Side-chain substitutions in an antibody against a DUF192 protein

The starting design was an antibody Fv that sat against a largely aromatic surface of a DUF192 domain-containing protein from candidate division MSBL1.

Target sequence: MPMIVKNTGQILAEEIETADSFWSRFRGLMFKWSFEEGQALLFKFSKPRKFRIHTFFVFFSIDLVYLSKDFEVLEIKEKLSPWRLYKPSVEANYLLELPGGKVEKADLEEGDTLEFRKSESH

Starting design: VH: QITLKESGPTLVKPTQTLTLTCTFSGFSLDDEFGFVSWIRQPPGKALEWLALITGRDRKLNNPSLKSRLTVTKDTSKNQVVLTMTNMDPVDTATYYCARFDIDDMSDYWGQGTLVTVSS VL: DIQMTQSPSSLSTSVGDRVTITCRASQGKHSWYAWYQQKPGKAPKLLIYEATKLQSGVASRFSGSGSGTDFTFTISSLQPEDVATYFCQQGHGSTFTFGQGTKLEIK

In silico complex, binder last:
């Protein structure tokens, strides 16, 4: 099911893996060899939190998009390098991880709203 | 609070297989926030990373030693086991197990165990 | 293979002096850098991570700097308890590599 930017209809991701356990901090992109165009990893939190992220054993840069319960973009970190720690300044209900550079390519900004669009090809 | 201790033989003959056990307390390998590594240090030489294992049995071996190393865990016993085949005198070293907590980069080391490989 | 060149291999200096240890990696993009202290007969202890960040409980006289492939560890004013061997460490891809160490002594 694709995720799009609501006000532009731009496709942000077409293949979204969802994670909602504490395993996400260690298992997300760790040990993956690639993170391709159209792929995303979406973390869901039961309560708003400042979710720290690390890229240990991640082999590529990623973009981080912290979202409200209504999928409003609260904070963006672009091109977080492998082997780094990141702590957001906001509490969020979701974290979307994208291939590094996708935020810039999609012209995604804080305050934008995302939504799922049902794919007819499923 | 968090402790690790290496145990196993201190003298091994060439070609034998070394088995070392890391027994730990104060954390669980079911926890996603860290991993346990094996690191060795030949007398007077640099540290050499050997292997790591995570709470979901993800394993990573030093490529230069890949075929000789096996790392396993027993979560019920709070143990991580390193097996290293075809030992040679150049493998004489102090062997450490260590816990790294990625969330705050805390490191916890065992005291190490010296393993001597000789006839 | 990634190679780490650490210099000097040993250093003897006086209490209160500034100590500088350098580390150069053969590859630096998308890498982790850390500095460890190891006292004789003891396991190593992490002092600096992500090249510049002090581990909790580490004295402020220790610092790290650098980027790319060239990294520096500094003790601003050497203390007697700082006598140890210091190692740099790189994480890159799926491997960790340590420098050969710098043995620090007081005159």
């Amino acid at each position: 099911m694709p995720m799009i930017v609501k006000n532009t209809g731009q496709i942000l991701a077409e293949e979204i893996e969802t994670a909602d356990s504490f395993w996400s901090r260690f298992r997300g992109l760790m040990f993956k060899w690639s993170f391709e165009e159209g792929q995303a990893l979406l973390f869901k939190f039961s309560k708003p939190r400042k979710f720290r992220i690390h890229t240990f054993f991640v082999f590529f840069s990623i973009d981080l998009v912290y979202l409200s319960k209504d999928f409003e973009v609260l904070e963006i970190k672009e091109k977080l390098s492998p082997w780094r720690l990141y702590k957001p300044s906001v509490e969020a209900n979701y974290l979307l991880e994208l291939p590094g550079g996708k935020v810039e390519k999609a012209d995604l900004e804080e305050g934008d709203t995302l939504e799922f669009r049902k794919s007819e090809s499923h | 609070q968090i402790t690790l201790k290496e145990s196993g033989p201190t003298l091994v003959k060439p070609t034998q297989t070394l088995t070392l056990t890391c027994t730990f307390s104060g954390f669980s390998l079911d926890d996603e926030f860290g991993f346990v590594s094996w690191i060795r240090q030949p007398p007077g030489k640099a540290l050499e990373w050997l292997a790591l294992i995570t709470g979901r049995d993800r394993k990573l071996n030093n490529p230069s030693l890949k075929s000789r190393l096996t790392v396993t865990k027993d979560t019920s016993k709070n143990q991580v086991v390193l097996t290293m085949t075809n030992m040679d005198p150049v493998d004489t070293a102090t062997y450490y197990c260590a816990r790294f907590d990625i969330d705050d980069m805390s490191d916890y080391w065992g005291q190490g165990t010296l393993v001597t490989v000789s006839s | 293979d990634i190679q780490m060149t650490q210099s000097p291999s040993s250093l003897s200096t006086s209490v209160g002096d500034r100590v500088t240890i350098t580390c150069r990696a053969s590859q630096g993009k998308h890498s982790w850098y850390a500095w460890y202290q190891q006292k004789p007969g003891k396991a190593p202890k992490l002092l600096i991570y992500e090249a510049t960040k002090l581990q909790s409980g580490v004295a402020s006289r220790f610092s790290g700097s650098g980027s790319g492939t060239d990294f520096t560890f500094t003790i601003s004013s050497l203390q007697p308890e700082d006598v140890a061997t210091y190692f740099c460490q790189q994480g890159h891809g799926s491997t960790f590599t340590f420098g050969q160490g710098t043995k620090l002594e007081i005159k």

All structures and effects described here were computed rather than measured. The prefixes H: and L: mark the antibody's heavy and light chains, target residues have no prefix, and numbering is sequential along each chain.

The heavy chain covered Phe22, Phe26, Phe31 and Phe57, and H:Asp103 formed a salt bridge with Arg52. In the light chain, L:Trp32 lay against Phe56 and Trp83, and L:Phe96 against Phe57 and Trp83. Each variant was made from, and compared with, the best design so far, called the reference.

For the H:L60A and L:H30W variant, predicted binding improved, and it became the reference. L:His30 had touched only Pro82, whereas the larger tryptophan also reached Phe59 and Phe60, plausibly burying more aromatic surface. H:Ala60 kept the leucine's contacts with Phe31 and Phe57. This comparison could not divide the credit.

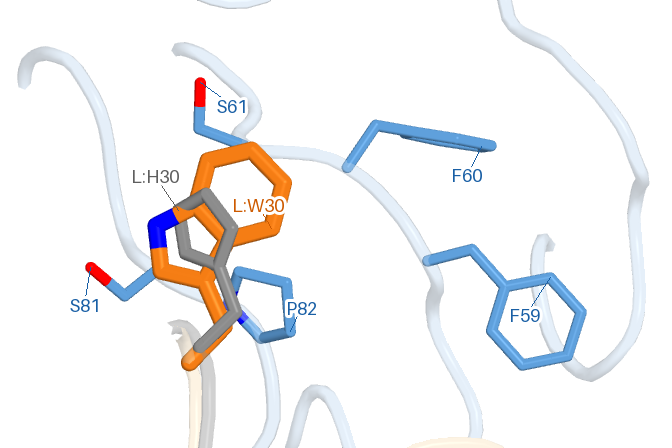
L:H30W is shown near Phe59, Phe60 and Pro82, with the old side chain gray, the new one orange and target residues blue. Dashes in these pictures mark polar contacts in a single prediction; the discussion ignores those that don't recur across predictions.

L:G91E was predicted to be far worse. The glycine had only grazed Trp83, and the variant could not be placed reliably on the target. A charged side chain probably found neither room nor a partner among the nearby rings.

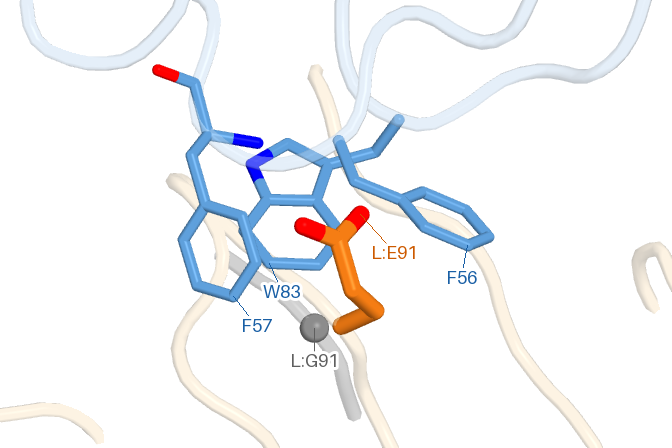
L:G91E is laid onto the earlier design's pose beside Phe56, Phe57 and Trp83.

With H:R56T and L:F96Y, computed affinity declined steeply. H:Arg56 had touched Ser24, and L:Phe96 had rested against Phe57 and Trp83. Burying a tyrosine hydroxyl there may have been costly, but with paired substitutions and no dependable pose, the cause remained open.

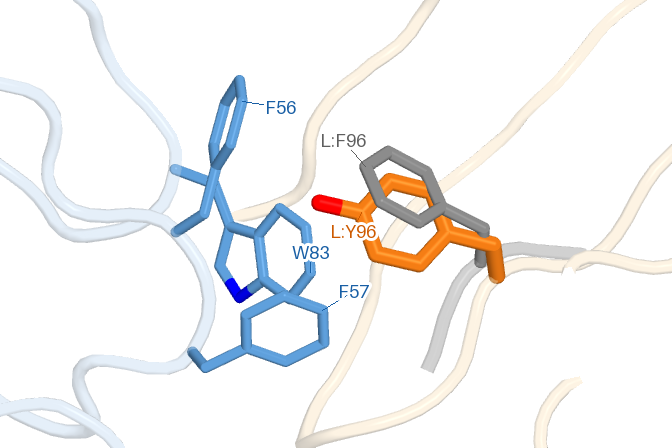
L:F96Y is laid onto the earlier design's pose beside Phe56, Phe57 and Trp83.

For L:W32I with L:E50F, modelled binding deteriorated greatly. L:Trp32 had spanned Phe56, Trp83 and Leu85, while L:Glu50 had hydrogen-bonded to the Leu85 backbone. Isoleucine offered less surface and the phenylalanine side chain could not make that bond, though no trustworthy complex emerged to confirm either explanation.

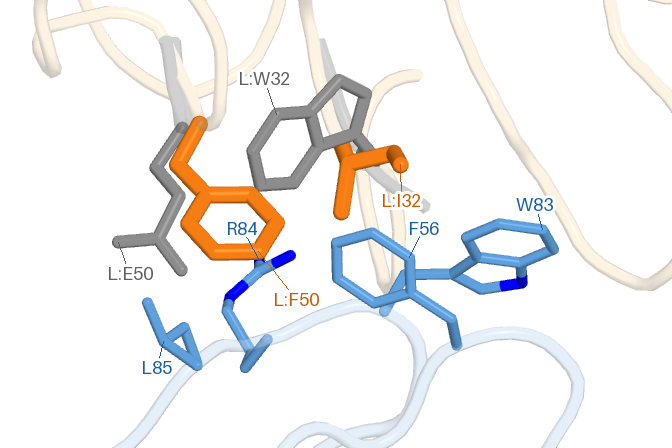
L:W32I and L:E50F are shown with Phe56, Trp83, Arg84 and Leu85.

The prediction for H:K59V with L:W32Q was far worse. The glutamine still touched Trp83 and hydrogen-bonded to its backbone, but lacked the tryptophan's contacts with Phe56 and Leu85. H:Val59 lost only the lysine's marginal contacts with Met30 and Phe31, so the missing ring seemed the likelier cause.

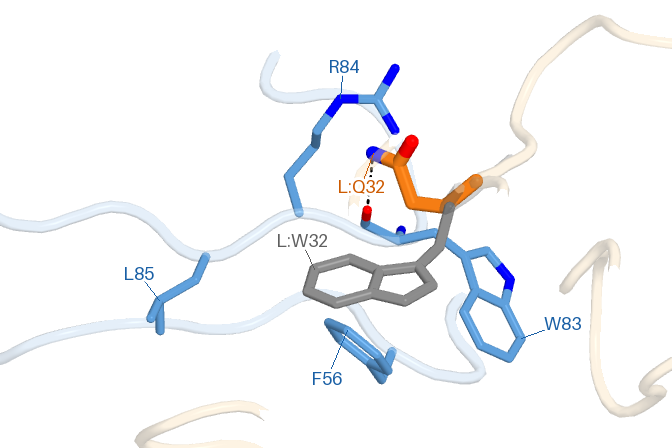
L:W32Q is shown with Phe56, Trp83, Arg84 and Leu85.

With H:R58Y and L:Y49P, expected affinity fell sharply, and the pose became uncertain. H:Arg58 had hydrogen-bonded to the backbone of Phe26 and Arg27, a role suited to its long side chain and multiple donors. L:Tyr49 had touched Leu85, and proline there might also have distorted the framework.

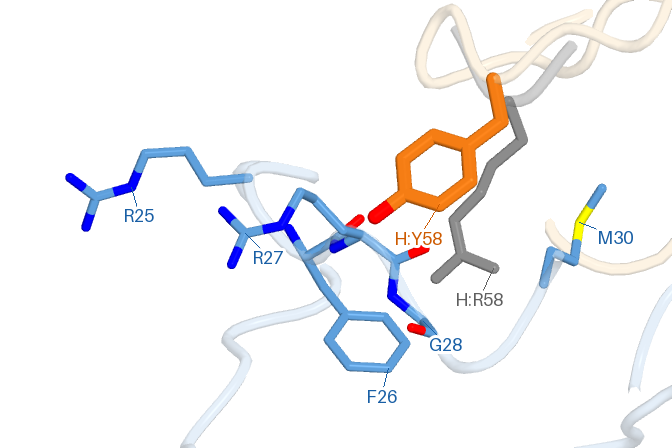
H:R58Y is laid onto the earlier design's pose near Phe26, Arg27 and Met30.

For H:G34I, predicted binding improved, and the substitution was carried forward. Neither residue made steady contact with the target, so direct packing did not explain the gain. Nearby, H:Asp31 gained a salt bridge with Arg52 and H:Phe33 reached Ile53, while contacts around Leu85 were redistributed. Replacing a flexible glycine may have reshaped or steadied the loop.

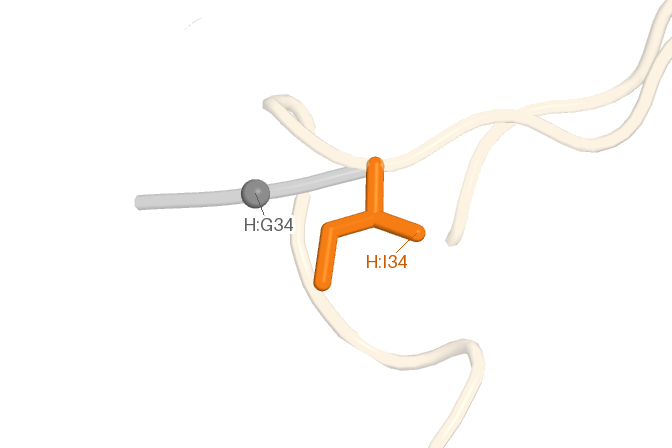
H:G34I is shown with no target residue close enough to be drawn.

L:S31I made essentially no predicted difference and was not kept. The serine's backbone hydrogen bond with Arg84 gave way to a glancing contact with Trp83. A new backbone hydrogen bond between L:Trp30 and Trp83 may have compensated.

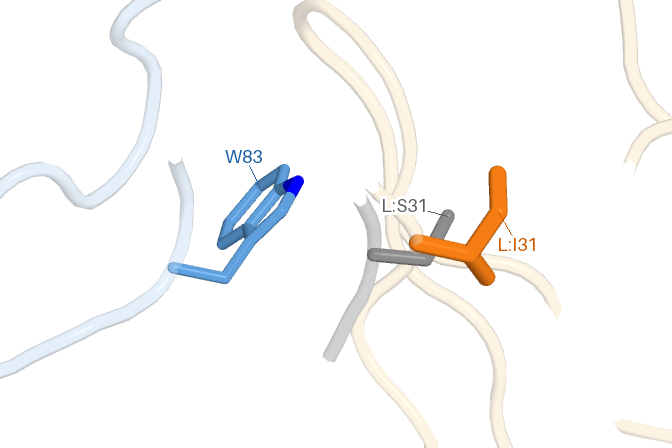
L:S31I is shown beside Trp83.

With H:D103Y and L:G91V, computed affinity declined greatly. H:Tyr103 still lay against Arg52 but, being neutral, lost the aspartate's salt bridge. L:Val91 pressed on Trp83, which the glycine had only brushed, and the antibody shifted on the target. Lost charge pairing, crowding or both could have been responsible.

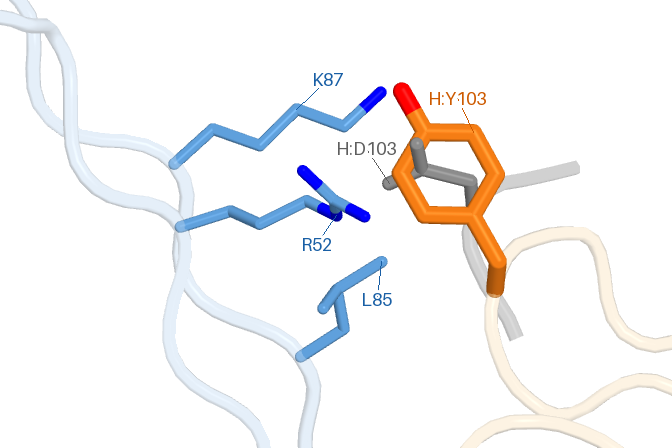
H:D103Y is shown with Arg52, Leu85 and Lys87.

For H:R58Y with L:G91V, modelled binding deteriorated severely, leaving no reliable pose. The variant removed the arginine that bonded to the Phe26 and Arg27 backbone and added bulk beside Trp83. Each substitution had already appeared in an unfavorable pair, which cast suspicion on both without isolating either.

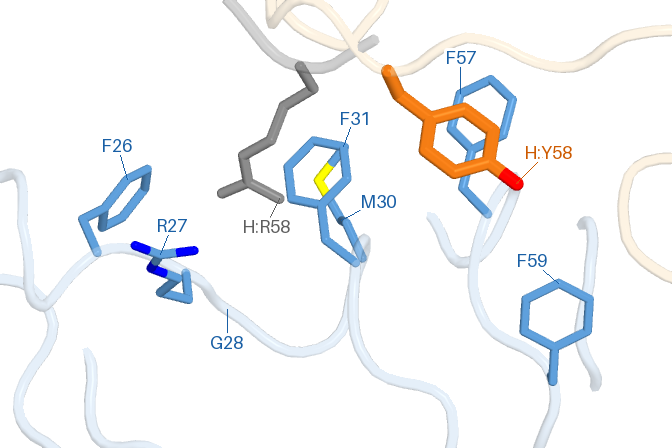
H:R58Y is shown with Phe26, Arg27, Met30 and Phe31.

H:E32D with L:T95M was predicted to be better and became the reference. H:Glu32 had leaned on His54, whereas the shorter aspartate touched Met30 and made a backbone hydrogen bond with His54. L:Met95 lost the threonine's faint contacts with Phe57 and Trp83. Elsewhere, H:Phe100 and H:Met105 reached Phe56, although the H:Asp31 salt bridge disappeared. The gain may have reflected this wider repacking and could not be assigned to either substitution.

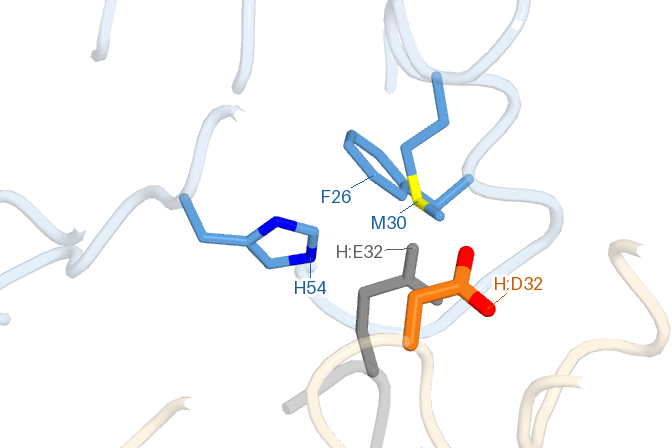
H:E32D is shown with Phe26, Met30 and His54.

With H:A60L, which restored the starting residue, expected affinity declined. Leucine added Phe57 to the alanine's contact with Phe31, but H:Asp32 left Met30, H:Phe100 left Phe56 and L:Ser94 left Phe31. The smaller alanine apparently let other residues settle against the target, and it was retained.

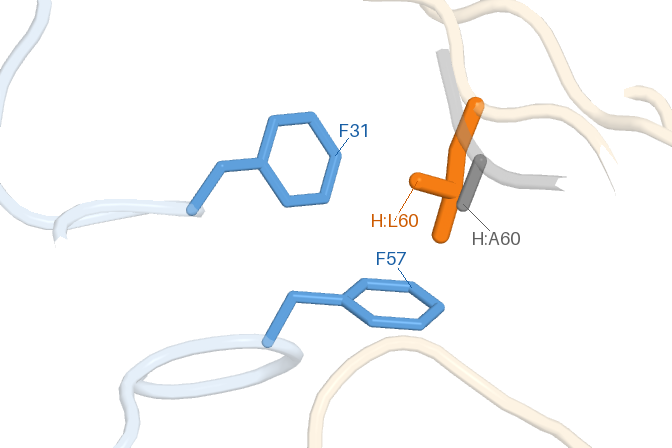
H:A60L is shown with Phe31 and Phe57.

For L:S94D, predicted binding persisted about unchanged, and the reference kept its serine. Both residues touched Phe31 and Phe59, suggesting that a short polar side chain fitted here with or without a charge.

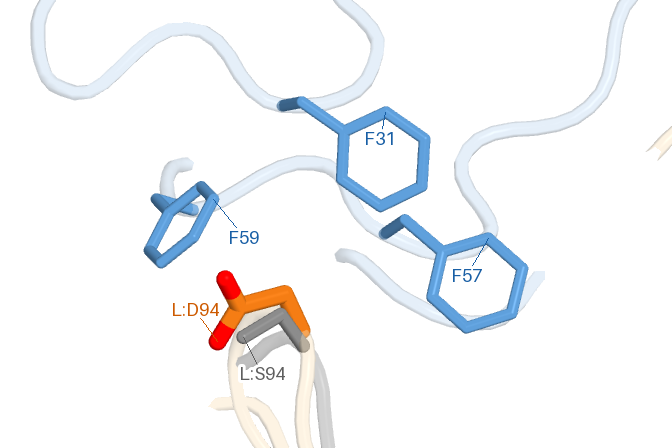
L:S94D is shown with Phe31, Phe57 and Phe59.

The prediction for H:D31Y with H:I102L was worse. H:Tyr31 hydrogen-bonded to Arg52, which the aspartate had scarcely reached, and H:Leu102 kept the isoleucine's contacts with His54, Phe56 and Leu85. However, H:Asp32 lost Met30 and His54, and H:Phe33 lost Leu85. Either substitution may have disturbed that loop enough to outweigh the new bond.

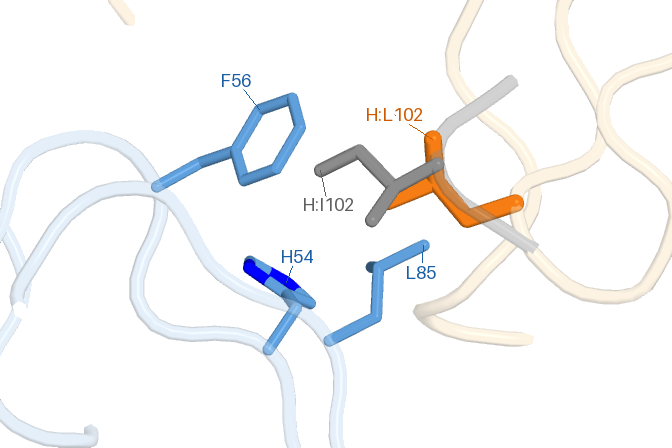
H:I102L is shown with His54, Phe56 and Leu85.

With H:F33M and L:S94E, computed affinity dropped steeply. H:Phe33 had packed among Arg52, Ile53, His54 and Leu85, but methionine retained only Arg52. L:Glu94 kept the serine's contact with Phe59 and lost Phe31, so both sites gave up packing.

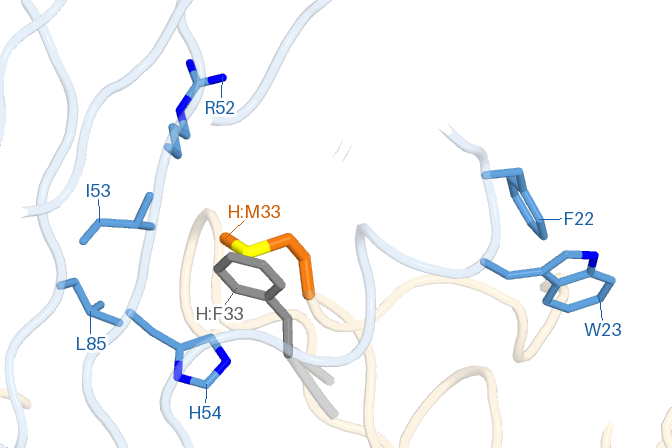
H:F33M is shown with Arg52, Ile53, His54 and Leu85.

For H:F33M alone, modelled binding deteriorated greatly, so a large loss did not require L:S94E. Methionine again touched only Arg52, and neighboring H:Asp32 lost its hold on Met30 and His54. The flat, rigid ring probably anchored this loop in a way that a flexible side chain could not.

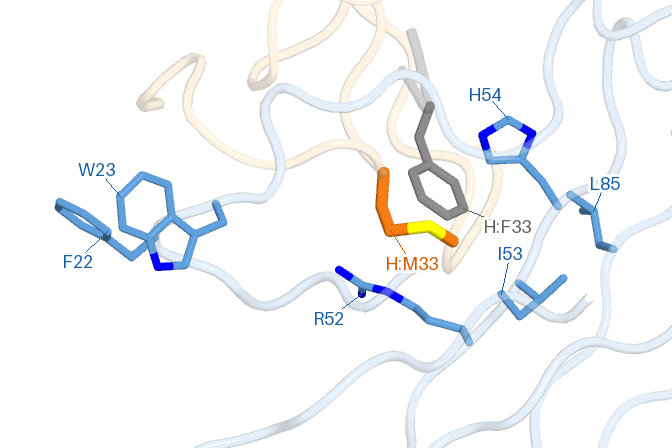
H:F33M is shown amid Phe22, Trp23, Arg52, Ile53, His54 and Leu85.

H:K59F with L:S94I was predicted to be worse. Like the residues they replaced, H:Phe59 only skimmed Phe31, and L:Ile94 met Phe31 and Phe59. H:Asp32 lost Met30 while L:Ser31 regained its bond with Arg84, so the contacts offered no clear explanation.

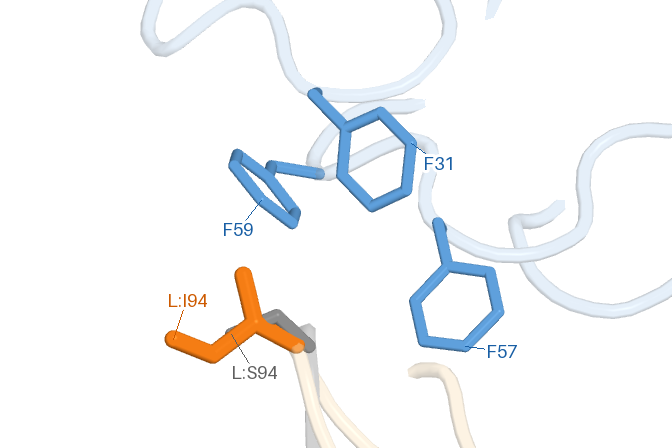
L:S94I is shown with Phe31, Phe57 and Phe59.

The best design overall carried H:E32D, H:G34I, H:L60A, L:H30W and L:T95M. It was predicted to bind far better than the start, with a confidently modelled interface on the target's loops.

Final design: VH: QITLKESGPTLVKPTQTLTLTCTFSGFSLDDDFIFVSWIRQPPGKALEWLALITGRDRKANNPSLKSRLTVTKDTSKNQVVLTMTNMDPVDTATYYCARFDIDDMSDYWGQGTLVTVSS VL: DIQMTQSPSSLSTSVGDRVTITCRASQGKWSWYAWYQQKPGKAPKLLIYEATKLQSGVASRFSGSGSGTDFTFTISSLQPEDVATYFCQQGHGSMFTFGQGTKLEIK

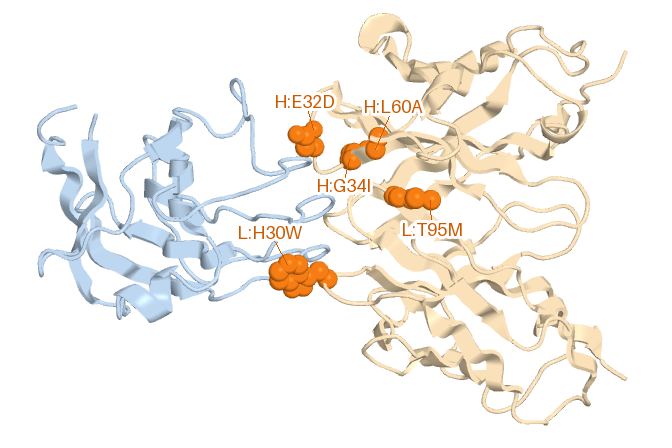
The final complex is shown with the target pale blue, the antibody pale orange and side chains that differ from the start as orange spheres.

Against this target, the predictions favored broad aromatic packing: H:Phe33 among Arg52, Ile53, His54 and Leu85, L:Trp30 over Phe59, Phe60 and Pro82, and L:Trp32 with L:Phe96 around Phe56, Phe57 and Trp83. Of these, only H:Phe33 was tested alone. The favored polar contacts, also inferred from paired substitutions, were H:Asp103 opposite Arg52, H:Arg58 at the Arg27 backbone and H:Asp32 beside His54.

Around those anchors, the predictions preferred isoleucine to glycine at H:34, alanine to leucine at H:60 and glycine at L:91, and accepted serine or aspartate at L:94. They argued against trading the central rings for smaller or flexible side chains, placing bulk or charge at L:91 beside Trp83, and adding a local contact at the expense of those around it.